# Side-chain requirements of a minibinder for 5-formyltetrahydrofolate cyclo-ligase

A surface that mixes charged and nonpolar groups poses a problem of balance: a binder must cover the nonpolar patches while compensating each polar group that it separates from water. The site studied here, on 5-formyltetrahydrofolate cyclo-ligase from Cyanophyceae, was of this kind, with lysines, arginines and aspartates lying among aromatic and glycine-containing loops. All structures and binding effects described were model predictions, and experiments might show otherwise.

Target sequence: MDQKTHLRQTFKQRRRSLPESTWHQANAAICQHLRDSQLWQDSITILSYLSHHREPCLQTLLNAPKTWGLPRCVGADLAWHHYQRGDRLVPGKFGIREPEATTPLIDLATIDLVLVPALACSQRGDRLGYGAGFYDRFFATLPQPVTTVGIVFECCFVPTLPNDPWDVPLDYVCTEKRLIKIAQELSQ

Starting sequence of the 91-residue minibinder: MRYGSSPEFFKKQAQYMFSEGVKILKDLEEMVANGQRNFDDEDISQYGDIADDVFALYEYIDDEKVKEEVKKLIKRVKKLLEELAEELKRR

Here is the predicted structure of the unmutated complex.
Amino acid sequence: MDQKTHLRQTFKQRRRSLPESTWHQANAAICQHLRDSQLWQDSITILSYLSHHREPCLQTLLNAPKTWGLPRCVGADLAWHHYQRGDRLVPGKFGIREPEATTPLIDLATIDLVLVPALACSQRGDRLGYGAGFYDRFFATLPQPVTTVGIVFECCFVPTLPNDPWDVPLDYVCTEKRLIKIAQELSQ
Amino acid sequence: MRYGSSPEFFKKQAQYMFSEGVKILKDLEEMVANGQRNFDDEDISQYGDIADDVFALYEYIDDEKVKEEVKKLIKRVKKLLEELAEELKRR
Repeated sequence: MDQKTHLRQTFKQRRRSLPESTWHQANAAICQHLRDSQLWQDSITILSYLSHHREPCLQTLLNAPKTWGLPRCVGADLAWHHYQRGDRLVPGKFGIREPEATTPLIDLATIDLVLVPALACSQRGDRLGYGAGFYDRFFATLPQPVTTVGIVFECCFVPTLPNDPWDVPLDYVCTEKRLIKIAQELSQ
Repeated sequence: MRYGSSPEFFKKQAQYMFSEGVKILKDLEEMVANGQRNFDDEDISQYGDIADDVFALYEYIDDEKVKEEVKKLIKRVKKLLEELAEELKRR
């Protein structure tokens, strides 16, 4: 069995083991760390995600006066649509809620910050995702660099993870305990 | 720099993601062949997503033998996921 498949099972089990009250407290703490940050203060247009399968839930952030983008799956890629409080969300792929296809698209040149879901993140900025590579392909299409924050619980934030040649390292990781800037390795 | 990448980079990235998805689907078959059947709704949903994503990446794959083999794999996996979903309903 592949190393990444084993790791995904491990981190899913760690996340699944959080009691419900702990999960709610962790979600609130993650949102608080983000709101208190200079990253948040400096960002106008923010891409987020909708929680599925006990991922960290960032739903309360969507009430803030930012320009929000939420993803819709189109084949193997992501389309990013504007979201305002009260906008209709529809069942998408495998029951994951998503914006309606007719909702206006985010202008990719305006993105300040991307909140990135993962099963695990490393202290080096590696991200272990669900396998399909949606975010890595999305980052490759951007006309300019954007700041990225991986969103995981502390139990899924580890010293190292395997990385791949095409992976884009995260700039930050946010857990219920802290928001961490990932140290850049020069010419590495 | 990854931003503003060339069509060749996108194709290579897509080919890599295709091969990673195939490994995940083969690992599922191996786990079930070894007797594991305690998959929950999250597992079933995620493996289904991976199967669909592998199929969506076909346009980037040049080797027709590979595509035909993976088509058979996807069919087997989808049938397996249906069986697992029915078992989950009965638990």

The binder met the site mainly through an N-terminal loop and two helices. Each variant was built on, and compared with, the best design up to that point, called the baseline.

## The binder near the target's N-terminus

The substitution K23Y placed an aromatic ring on binder helix 1, where the lysine had no consistent partner on the target. Predicted binding moved downward. The variant could not be placed reliably on the target, so no contacts were available to explain the loss, and K23 was retained.

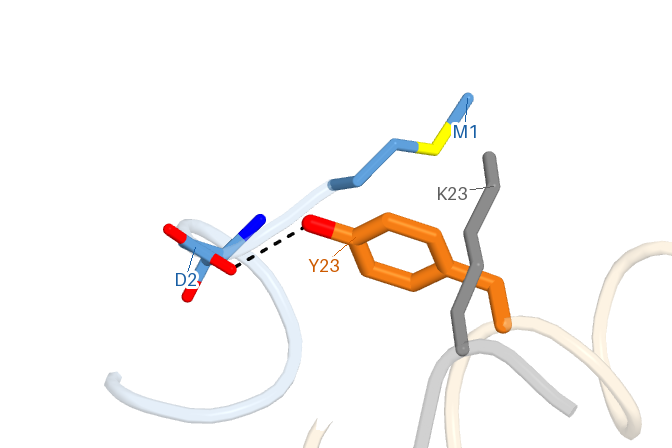
K23Y near target M1 and D2, with the old side chain in gray, the new one in orange and target residues in blue. Dashes in these pictures mark polar contacts in a single prediction; only those that persist from model to model count as bonds in the text.

D27A/D41A removed two binder carboxylates. D27, on helix 1, had rested against target M1 and T5 and formed hydrogen bonds to T5 and the backbone of D2, whereas D41, on helix 2, had only grazed target H53. Against the baseline, modelled binding was weaker, and the pair was dropped. The geometry of this complex was also uncertain. Loss of the D27 hydrogen bonds, which an alanine side chain cannot make, was a plausible cause, although the substitutions were not tested separately.

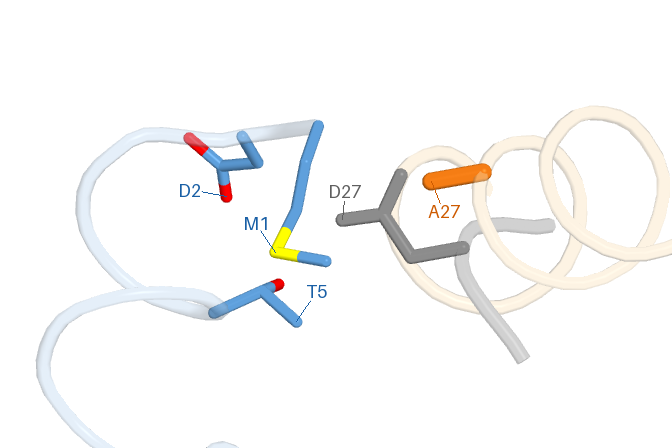
D27A beside target M1, D2 and T5.

## The central faces of the two helices

Q13L/D53V exchanged a polar residue for an aliphatic one on each helix. Binder Q13 had hydrogen-bonded to the backbone of target D136 and lain against R137 and W166. Binder D53 had formed a salt bridge with target K93 and touched A132 and F134. The variant was predicted to bind the target far better, and it became the baseline.

L13 kept the contacts with target R137 and W166, while V53 met target A76 and F134. Elsewhere, binder I24 reached target G131, and binder E42 and D43 gained salt bridges to target R16, although E42 lost contact with target K12. Nonpolar side chains probably suited these aromatic neighbours because they cost less to remove from water than an amide or a carboxylate. The gain could be assigned only to the pair.

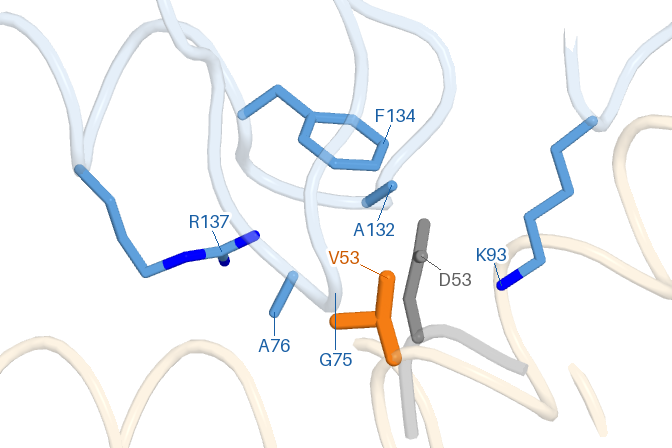
D53V among target A76, K93, A132 and F134.

M17N shortened a helix 1 side chain that now made only marginal contact with target G133, D136 and R137. All told, the variant was computed to bind far more strongly, and it was adopted as the baseline. N17 formed a hydrogen bond to target R137. In addition, binder L13 contacted target D136, binder L57 contacted target R137, and binder K23 formed a salt bridge with target D2. A compact amide, able to accept a hydrogen bond from arginine, apparently matched this polar spot better than a loosely held methionine.

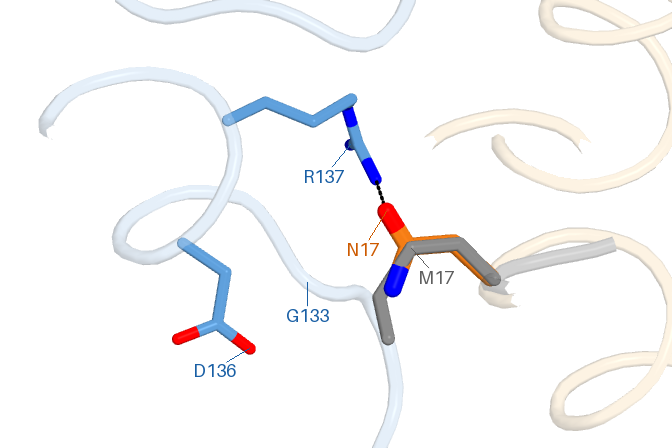
M17N with target G133, D136 and R137.

I50V trimmed one carbon from a helix 2 residue that sat against target G131 and A132. With I50V, predicted affinity stayed about where it was, and the baseline kept isoleucine. V50 only skimmed target Y130, G131 and A132, but binder V53 picked up a contact with target A76, which may have offset the looser fit.

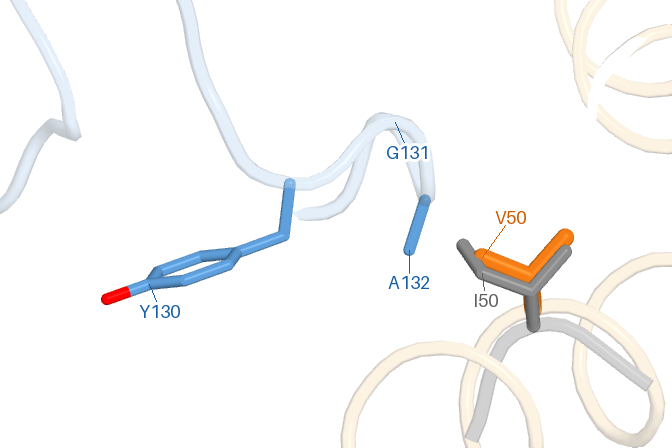
I50V against target Y130, G131 and A132.

## Contacts with the target's loops and their neighbouring helices

F9V/S45H altered both helices. Binder F9 had leaned on target W166, and binder S45 had lain at the fringe of target H52, H53 and F94. Relative to the baseline, expected affinity was neither raised nor lowered appreciably, and neither substitution was kept. V9 scarcely reached W166, and H45 only brushed the two target histidines. Binder G4 gained a backbone hydrogen bond with target A140, while binder L13 lost contact with target D136. The ring at position 9 seemed dispensable, at least in this combination.

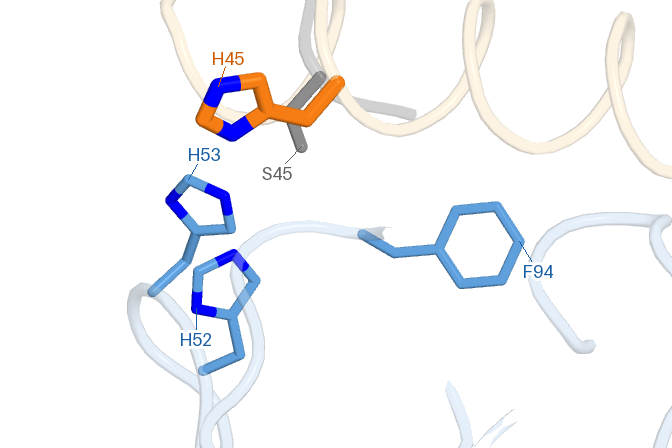
S45H near target H52, H53 and F94.

Y16H put a smaller ring on helix 1, where the tyrosine had hydrogen-bonded to target D164 and contacted both D164 and W166. Predicted binding moved in neither direction, so Y16 stayed. H16 preserved the hydrogen bond and the W166 contact, although the salt bridge from binder K23 to target D2 was lost. Either polar aromatic residue appeared able to serve here.

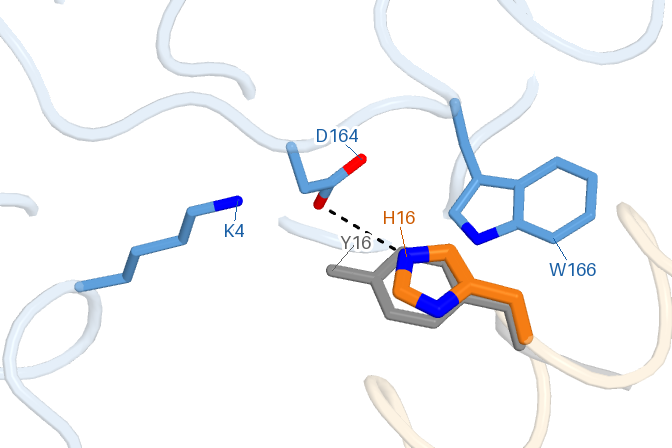
Y16H with target K4, D164 and W166.

S5Y enlarged a residue of the binder's N-terminal loop that had touched target A140 and shared a backbone hydrogen bond with it. Compared with the baseline, modelled binding was roughly equivalent, and serine was retained. Y5 made only glancing contact with target A140, T141 and L142, and both its backbone hydrogen bond and the binder's K23 salt bridge were absent. The contacts did not explain why these losses were tolerated.

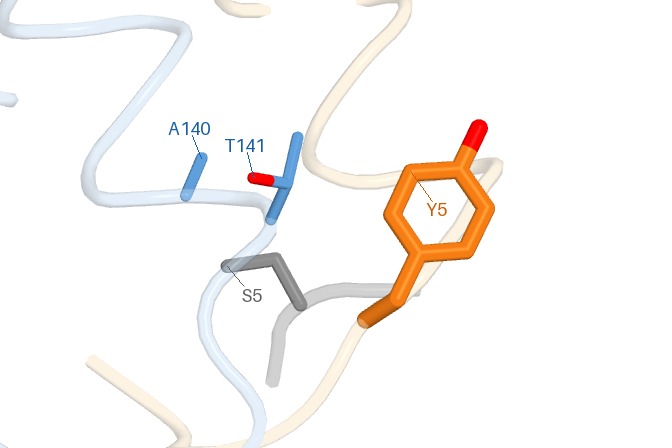
S5Y beside target A140 and T141.

S45N introduced an amide at the helix 2 serine that lay just within reach of target H52, H53 and F94. The variant was predicted to bind about as well as the baseline and was not carried forward. N45 formed a hydrogen bond to target H53, while binder K23 again lost its salt bridge. A hydrogen bond at the rim may have done little more than replace one to water.

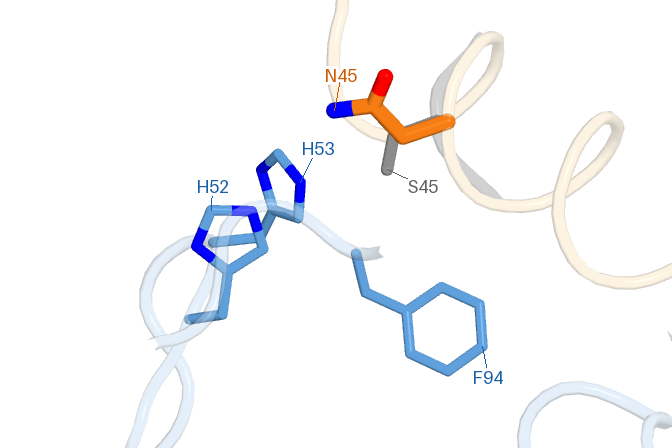
S45N near target H52, H53 and F94.

R2V/L13E removed a positive charge from the binder's loop and added a negative one to helix 1. R2 had hydrogen-bonded to the backbone of target P165 and touched V168, while L13 had nestled against target D136, R137 and W166. Taken together, the substitutions were computed to make binding far weaker, and they were rejected.

V2 contacted target F139 and V168, but E13 found no stable partner. Binder S5, K12 and L57 also lost their packing against target A140, W166 and R137, respectively. A carboxylate was probably hard to accommodate between the target's aspartate and tryptophan, though loss of the R2 hydrogen bond may have contributed.

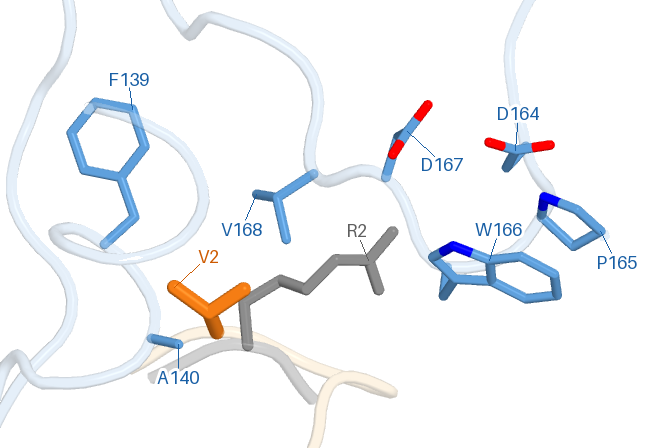
R2V among target F139, P165, D167 and V168.

L13Q/D41E returned glutamine to the position where leucine had contacted target D136, R137 and W166, and lengthened the binder aspartate that grazed target H53. With this pair, predicted affinity fell, and the baseline stood. Q13 touched only target R137, and E41 had no persistent contact. The result was consistent with a preference for a nonpolar residue beside target W166, although an effect of D41E could not be excluded.

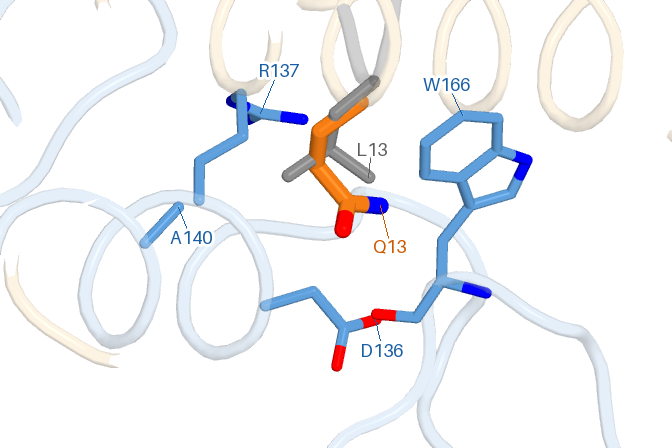
L13Q with target D136, R137, A140 and W166.

S5V placed a branched side chain at the loop position held against target A140 by packing and a backbone hydrogen bond. Relative to the baseline, expected affinity was essentially unaltered, and the substitution was not kept. V5 maintained both interactions. Target A140 also gained backbone hydrogen bonds with binder R2 and G4 and a contact with binder F10, while the binder's K23 salt bridge disappeared. Additional contacts thus did not guarantee a better prediction.

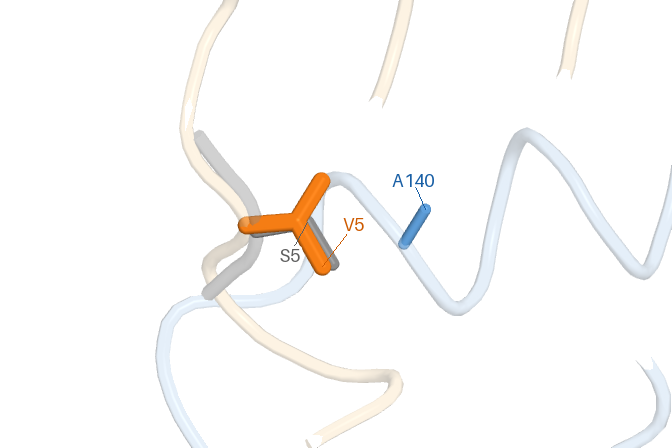
S5V beside target A140.

E42Y replaced a helix 2 glutamate that had formed salt bridges with target R15 and R16 and rested on H53. Predicted binding showed no clear shift, and E42 remained. Y42 hydrogen-bonded to target R15 and lay against H52 and H53. Binder M1 also reached target V168, and binder K23 lost its salt bridge. Ring packing and a neutral hydrogen bond may have compensated for the missing ion pairs.

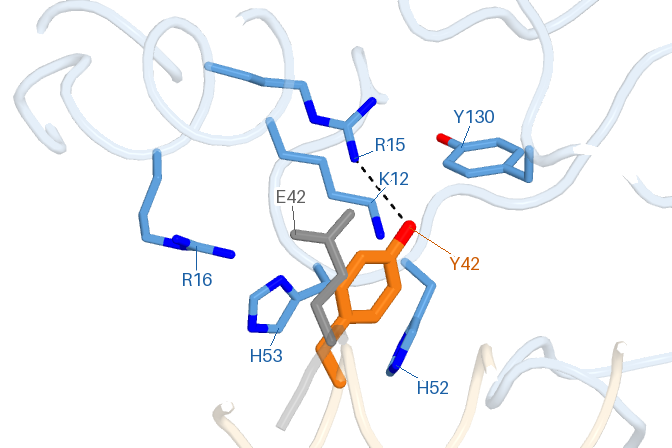
E42Y among target R15, R16, H52 and H53.

D41N neutralized the adjacent binder aspartate, which had only slight contact with target H53. Set against the baseline, modelled binding was about equal, and the aspartate was kept. N41 made no lasting contact, and the binder's K23 salt bridge was again absent. The charge at position 41 seemed to contribute little.

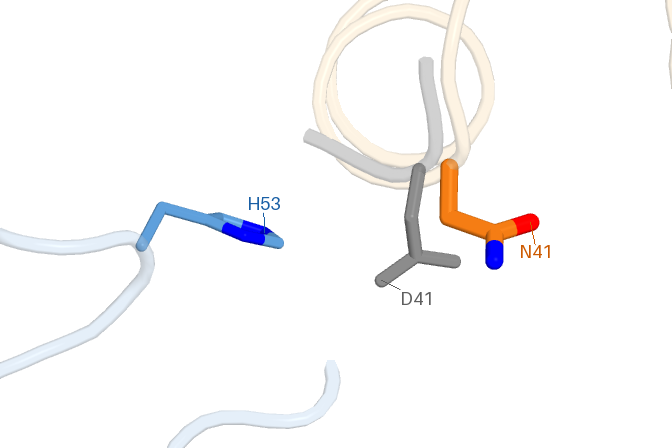
D41N near target H53.

S5L/Y16L introduced two leucines. Binder S5 had touched target A140 and hydrogen-bonded to it through the backbone, while binder Y16 had hydrogen-bonded to target D164 and packed against D164 and W166. The variant was predicted to bind the target worse and was set aside.

L5 still touched A140 but lacked the hydrogen bond, L16 had no stable contact, and binder L13 separated from target W166. Binder E20 moved away from the like charge of target D2 and paired with target K4, evidently without making up the loss. Because position 5 had tolerated tyrosine and valine, removal of the polar ring at position 16 was the likelier cause, though it was not isolated.

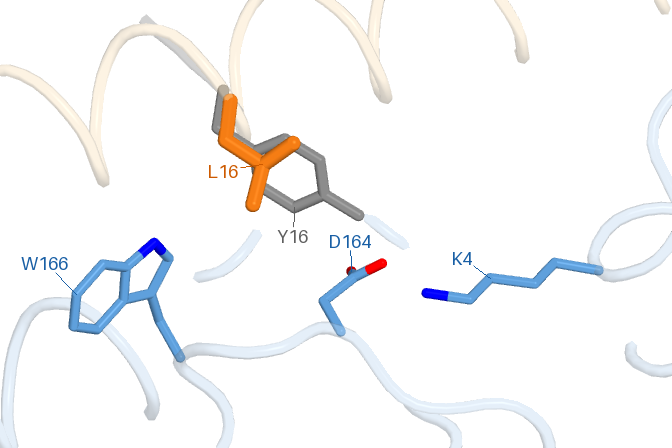
Y16L with target K4, D164 and W166.

## The interface as a whole

The best design carried Q13L/M17N/D53V. It was predicted to bind far better than the starting design, and its interface was modelled with confidence.

Its sequence was: MRYGSSPEFFKKLAQYNFSEGVKILKDLEEMVANGQRNFDDEDISQYGDIADVVFALYEYIDDEKVKEEVKKLIKRVKKLLEELAEELKRR

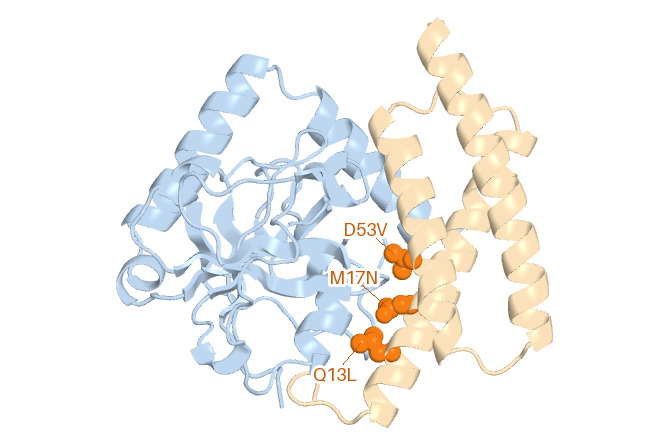
The whole complex, with the target in pale blue, the binder in pale orange and the side chains that differ from the start as orange spheres.

At the centre of the site, the predictions favored leucine at binder position 13, against target R137 and W166, together with valine at 53, against target A132 and F134. They also favored a short hydrogen-bonding amide at 17, facing target R137, the only improvement traced to a single substitution. Around this centre, the preferred designs retained a polar aromatic residue at 16 for target D164 and W166, and aspartate at 27 for the target's N-terminus. Binder Y3 packed against target F139 and L142, and binder D40 and D43 paired with target R16, but these positions were never varied.

Binder positions 5, 9, 41, 42, 45 and 50 each accepted at least one substitution with little predicted effect. The changes to avoid, on these predictions, were tyrosine at 23 and the combinations that put glutamate or glutamine at 13, removed the polar ring at 16, or stripped the hydrogen-bonding side chain from 27.